User: How can a nanobody grip a mostly helical patch where positively charged lysines and arginines lie among greasy side chains? The target is intraflagellar transport protein 81 homolog from Strongyloidea.

Target sequence: MSLDSLNFIIQNLNSPPFNCNTSLIAFDLWSPTTLLQQLSDVISWITQTDNVDVTKETPDETALRLLYYLKILKFNPPTDIDDLEEWRSGLVEGAKRSVYPVLFYIFSNVEILKQRAYLAKYLVKVVPFCF

Starting nanobody: QVQLVESGGGLVQAGGSLRLSCAASRSISRFWLMGWYRQAPGKQRELVADIFSDGSTIYADSVKGRFTIARDNAKNTAYLQMNSLKPEDTAVYYCNADDPESLFGDLWGQGTQVTVSS

Here is the predicted structure of the unmutated complex.
């Protein structure tokens, strides 16, 4: 991920409603749990759903919840099955390689994604498989 | 298995028009969302237009007022009318459909090339 892309993510995280007051060096030092929690909060913000404390979920619960919303938001994960499993594992571990591309995607497409998430509430049937 | 097949791409001069079609092998009524994406060489795939099952639409800012998406459930086809084409619209255009009952990704077509000459 380029330096410009990282600065873009940080600029958005430093803006309302997140107001993280972070820098490139500080952001690089965030724990995987902190980074995962921030991703979860960004997803809740864009989908207009309540924040979820990731430390109170199992990794499987976090994975299913985040992957459901990423499907709704149309994030494109890796297509190769081995790469997909590595990406999915990294996502729930709070790994930069998995989390940073998602943050960049969401912040790059805010207006479109807000509209999709709003419409999803009325047009997508919720199946019991969620968590 | 639902397959999506794009057609209608080609070479057109700037200011011209093209109409892309995305034919589905089965009913499209189950898809809550269908859309068109495009990918130019060396760039990431980007949204062009969405059309939802209720007829609502979303357009990328770069195509608003020039492109129109539509869906015809009776013909199992989605369309993208592209007017006032510009060289920067040159890309491979992909049809996409999302089945809310599927946990494992979207359906994608093979793509159709659109080339806009100056």
């Amino acid at each position: 991920m380029s330096l410009d892309s990282l600065n873009f993510i940080i600029q958005n995280l430093n803006s309302p409603p997140f107001n993280c007051n972070t820098s490139l060096i500080a952001f690089d030092l965030w724990s995987p749990t902190t980074l995962l929690q921030q991703l979860s909060d960004v997803i809740s913000w864009i989908t207009q759903t309540d924040n979820v404390d990731v430390t109170k979920e199992t990794p499987d619960e976090t994975a299913l919840r985040l992957l459901y919303y990423l499907k709704i938001l149309k994030f494109n994960p890796p297509t190769d099955i081995d790469d997909l499993e590595e990406w999915r594992s990294g996502l729930v571990e709070g790994a930069k390689r998995s989390v940073y591309p998602v943050l960049f995607y969401i912040f790059s497409n805010v207006e479109i994604l807000k509209q999709r998430a709003y419409l999803a509430k009325y047009l997508v049937k919720v199946v019991p498989f969620c968590f | 298995q639902v397959q999506l097949v794009e057609s209608g791409g080609g070479l057109v001069q700037a200011g011209g028009s093209l109409r892309l079609s995305c034919a589905a092998s089965r009913s499209i009524s189950r898809f809550w969302l269908m859309g068109w994406y495009r990918q130019a060489p060396g760039k990431q795939r980007e949204l062009v237009a969405d059309i939802f099952s209720d007829g609502s639409t979303i357009y990328a800012d770069s195509v608003k007022g020039r492109f129109t998406i539509a869906r015809d459930n009776a013909k199992n086809t989605a369309y993208l009318q592209m007017n006032s084409l510009k060289p920067e619209d040159t890309a491979v255009y992909y049809c996409n459909a999302d089945d809310p009952e599927s946990l494992f990704g979207d359906l994608w077509g093979q793509g159709t090339q659109v080339t806009v000459s100056s």

Expert: It has to cover hydrophobic surface while giving nearby charges polar partners. Every structure and binding outcome here is computed, not measured. Numbering runs sequentially along each chain rather than by an antibody scheme. Mutations are in the binder, and each mutant is compared with the working design, the best so far.

User: What does S102Q in CDR3 do to binding?

Expert: It reduces predicted binding. Serine and glutamine both hydrogen-bond to target K71 through their backbone, so the contacts don't explain the drop.

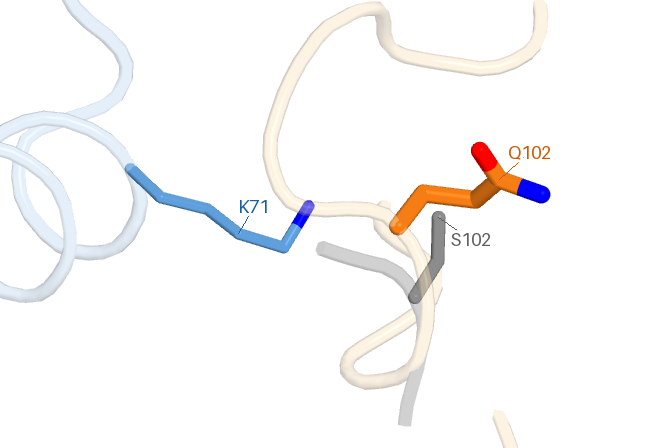
S102Q beside target K71, with the old side chain gray, the new one orange and the target blue. Throughout, dashed lines are the polar contacts of just the one model drawn; the text goes by what most predictions agree on, which may be fewer bonds.

User: Does D98W, also in CDR3, hurt?

Expert: Yes, predicted binding suffers. D98 forms a salt bridge with target K71, and with bulky, uncharged tryptophan there, the nanobody cannot be placed reliably.

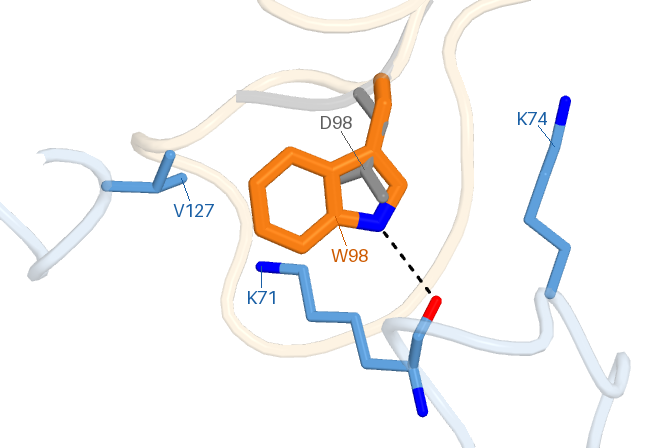
D98W with target K71, K74 and V127.

User: Is D98N an upgrade?

Expert: No, a large predicted downgrade, again without a dependable binding position. Asparagine is about aspartate's size but neutral, which suggests that the charge facing target K71 is what matters.

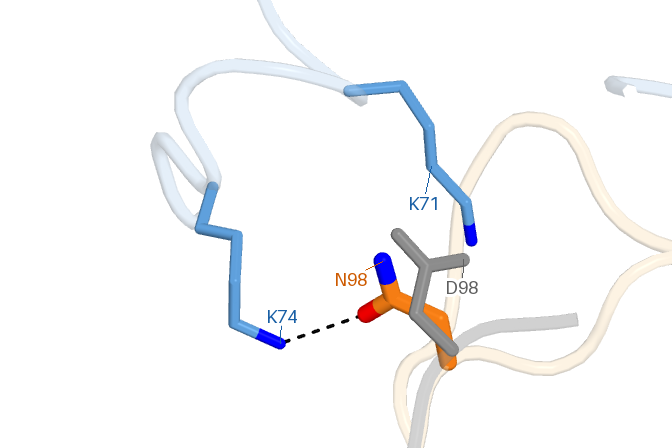
D98N with target K71 and K74.

User: How would you categorise S102L?

Expert: Affinity-neutral, as modelled. The backbone bond to target K71 persists, though binder W32 loses contact with target I72. The starting design stays.

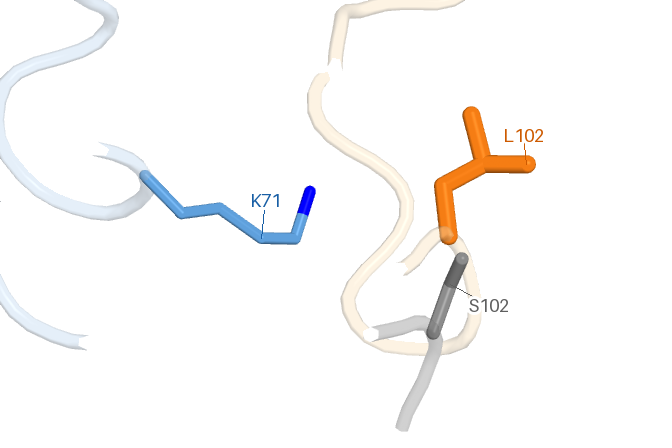
S102L with target K71.

User: Does D54N+N96D bind more or less avidly?

Expert: About equally, by prediction. CDR2 position 54 still rests against target L123, while CDR3 position 96 trades a hydrogen bond to target K74 for a salt bridge. Binder F104 gains target L84, and binder I58 loses target I112. The pair is not kept.

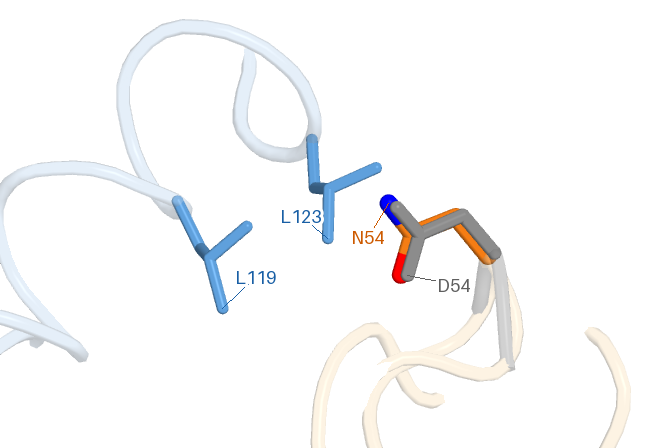
D54N with target L119 and L123.

User: Sum up the effect of I58S in CDR2.

Expert: Predicted binding is essentially unaltered, so isoleucine stays. It lies against target I112 and Q115, whereas serine only grazes Q115. Binder S56 loses target L119, but binder F52 picks up Q115, perhaps compensating.

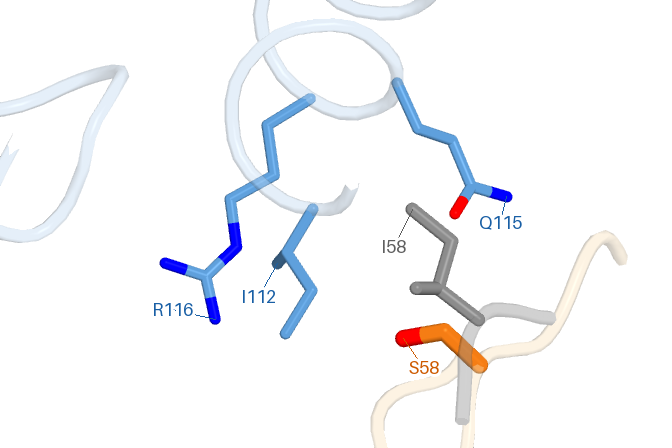
I58S with target I112, Q115 and R116.

User: Does D50E+P100E hurt binding?

Expert: No, it is predicted to help, and becomes the working design. The longer acid at CDR2 position 50 keeps the salt bridge to target R116. In CDR3, proline's contact with target V124 gives way to a backbone-to-backbone hydrogen bond with target K125, plausibly because glutamate has the backbone NH that proline lacks. Binder F52, I58 and D98 also gain target A120, L119 and K74, respectively. Neither mutation can be credited alone.

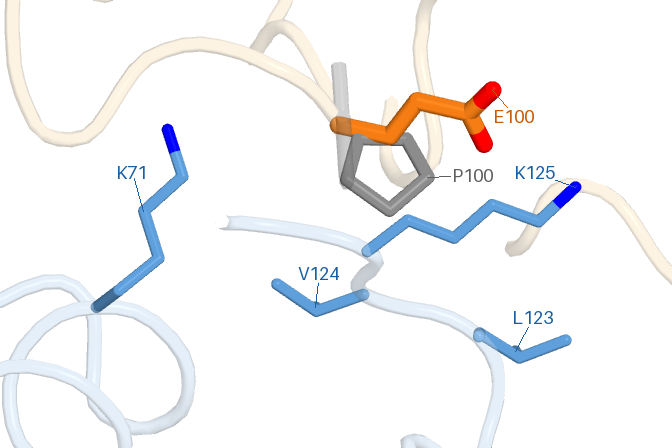
P100E with target K71, L123, V124 and K125.

User: Is N96S+D98V an upgrade?

Expert: No, a predicted downgrade. N96's hydrogen bond to target K74 and D98's salt bridges to target K71 and K74 fade to glancing contacts. Binder Y37 and E50 engage K74 instead, apparently without making up the loss.

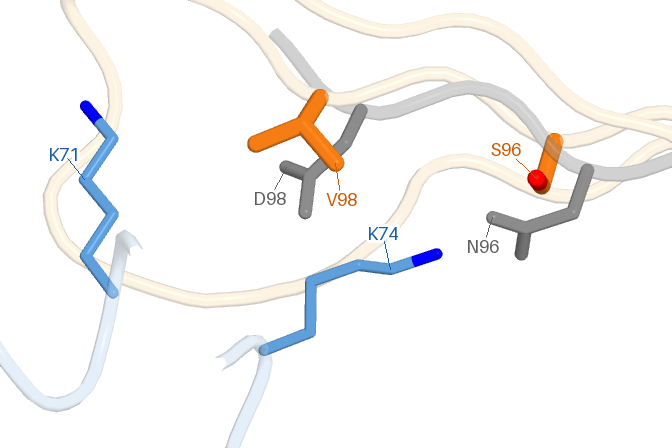
N96S+D98V with target K71 and K74.

User: Which category fits T57V in CDR2?

Expert: Neutral for predicted affinity, and not adopted. Both residues merely brush target L119, so swapping a hydroxyl for a methyl probably changes little.

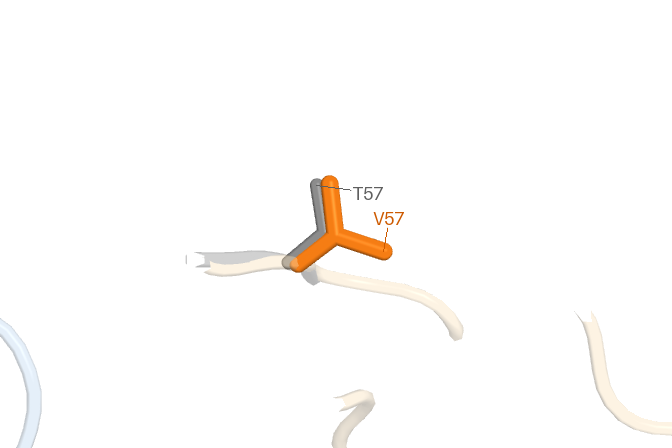
T57V, with no target residue near enough to be drawn.

User: Is F52L+I58S more or less avid?

Expert: Far less, by prediction, with no trustworthy placement. In CDR2, F52 covers target R116, L119, A120 and L123, and I58 covers I112, Q115, R116 and L119. The earlier tolerance of I58S casts suspicion on losing the aromatic ring, but that was in a different background.

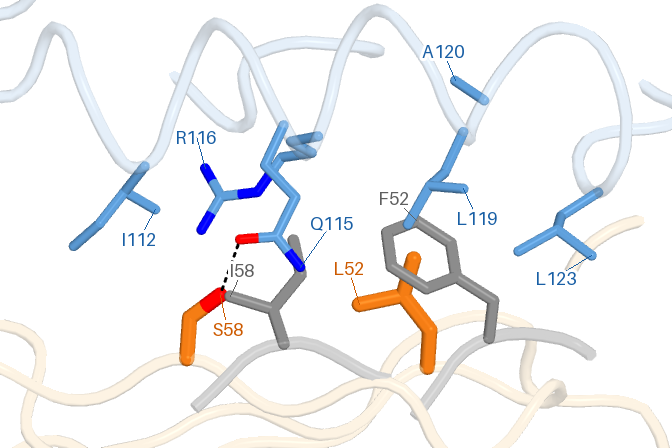
F52L+I58S with target I112, Q115, R116, L119, A120 and L123.

User: What follows from W32E in CDR1?

Expert: Greatly reduced predicted binding, and an uncertain position on the target. Tryptophan spans target I72, R116, A120 and V124. A smaller, charged glutamate presumably cannot cover that largely hydrophobic surface, even with arginine nearby.

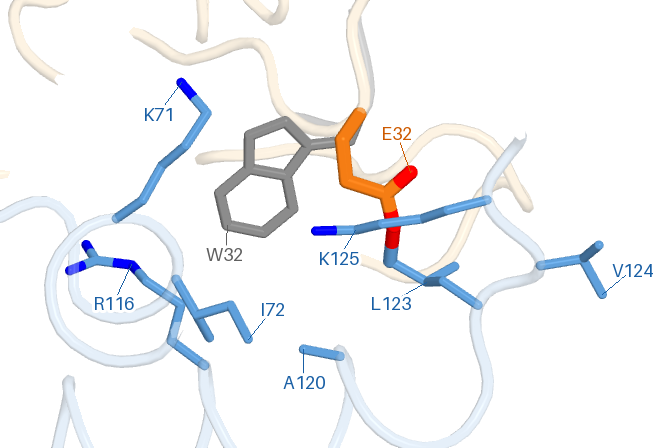
W32E with target K71, I72, R116, A120, L123, V124 and K125.

User: Does E50W+N96Q do harm?

Expert: Yes, severe harm to predicted binding. E50 pairs with target R116 and N96 hydrogen-bonds to target K74, but the mutant has no convincing bound arrangement. Lost charge or added bulk could be responsible.

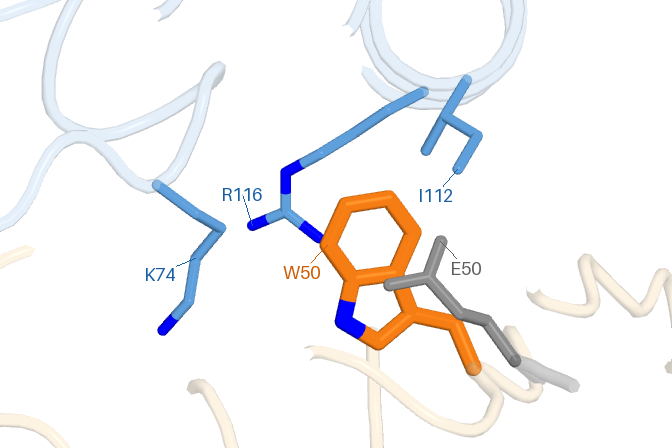
E50W with target K74, I112 and R116.

User: Is S102K+D106Q, both in CDR3, an upgrade?

Expert: Yes, a predicted upgrade, and both are carried forward. K102 retains the backbone bond to target K71. Position 106 gives up its salt bridge to target K74, instead lying against that residue and hydrogen-bonding to its backbone and to target N76. Binder Y37 gains a hydrogen bond to K74, while D98 loses its bridge there. Glutamine's amide may suit this loop because it can donate hydrogen bonds, though its contribution is not isolated.

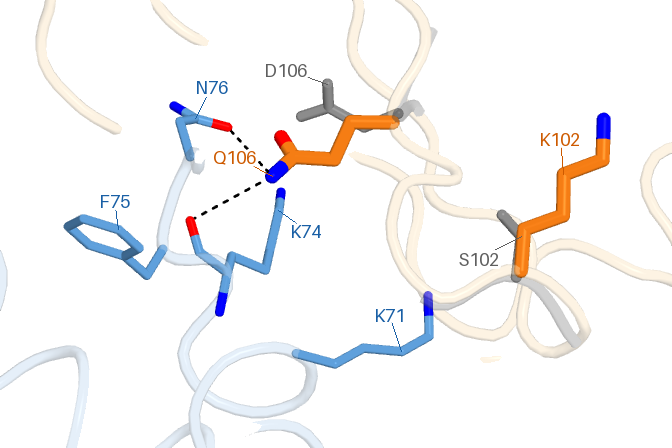
S102K+D106Q with target K71, K74, F75 and N76.

User: How do you classify L33I in CDR1?

Expert: Affinity-enhancing in the predictions, so it joins the working design. Both isomers contact target K74 and R116, but neighbouring binder W32 now reaches K74 too. Isoleucine's branching may subtly reshape the fit.

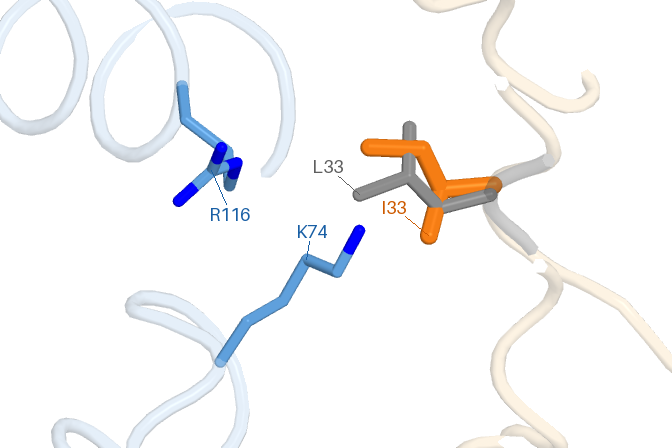
L33I with target K74 and R116.

User: Does F52S+Q106L bind more or less avidly?

Expert: Much less, as computed, and its placement is unreliable. Serine removes the ring covering target R116, L119, A120 and L123, and leucine cannot replace Q106's hydrogen bond to the target K74 backbone. Either loss could matter.

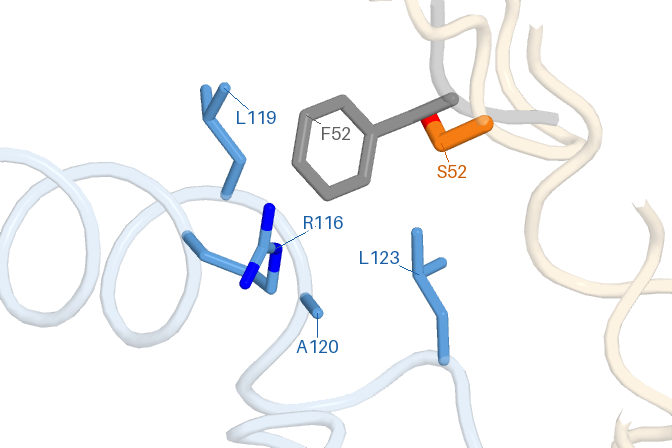
F52S with target R116, L119, A120 and L123.

User: What is the consequence of S53Y+Q106E?

Expert: Sharply reduced predicted binding. At CDR2 position 53, tyrosine settles against target L123, which serine only skims, and binder L103 gains target K71. However, E106 loses the hydrogen bond to the target K74 backbone, only grazing K74 and N76, and binder W32 loses K74. Glutamate's inability to donate that bond may contribute, but tyrosine could share the blame.

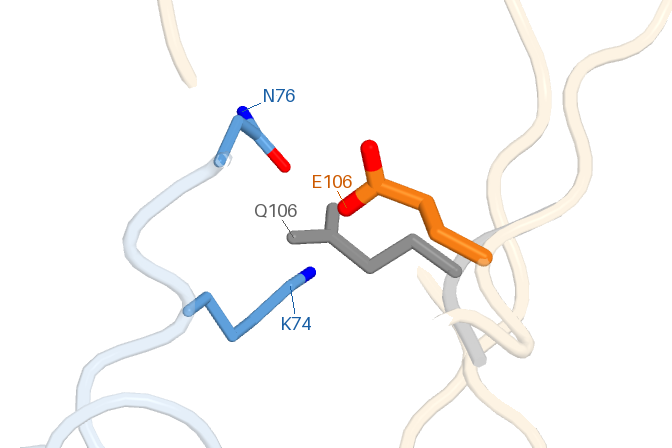
Q106E with target K74 and N76.

User: Which design is best overall?

Expert: The one carrying L33I+D50E+P100E+S102K+D106Q. It is predicted to bind far better than the start, with a confidently modelled interface.

Final sequence: QVQLVESGGGLVQAGGSLRLSCAASRSISRFWIMGWYRQAPGKQRELVAEIFSDGSTIYADSVKGRFTIARDNAKNTAYLQMNSLKPEDTAVYYCNADDEEKLFGQLWGQGTQVTVSS

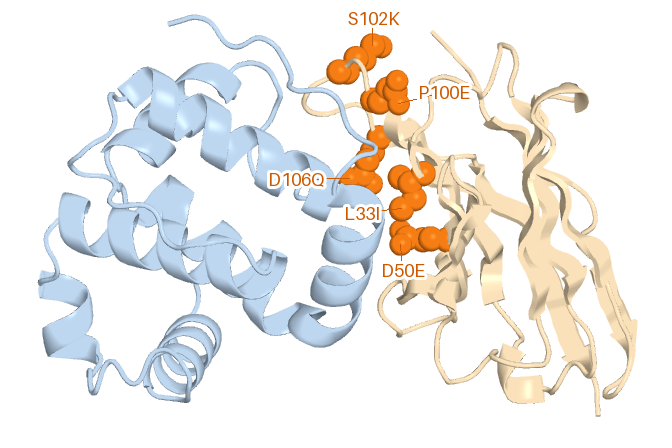
The final complex, with the target pale blue, the binder pale orange and side chains that differ from the start as orange spheres.

User: What does this target want from a binder?

Expert: The predictions favor large hydrophobic side chains over its helices: binder W32 across target I72, A120 and V124, supported by I33, and F52 over target L119 and L123. Binder L103 also covers target L67 and V127, and F104 covers P77, L84 and W87, though neither is varied here.

The target's charges are best met by binder D98 at K71 and E50 at R116 and K74. Target K74 also takes hydrogen bonds from binder N96 and framework Y37, and through its backbone from Q106. Binder positions 99 and 102 hold target K71 through their backbones, although side-chain choice at 102 still matters.

The predictions discourage neutralising D98 or making W32 acidic and, less certainly because those mutations come in pairs, shrinking F52, putting bulk at 50 or replacing Q106 with leucine or glutamate. A positive site does not reward acid everywhere.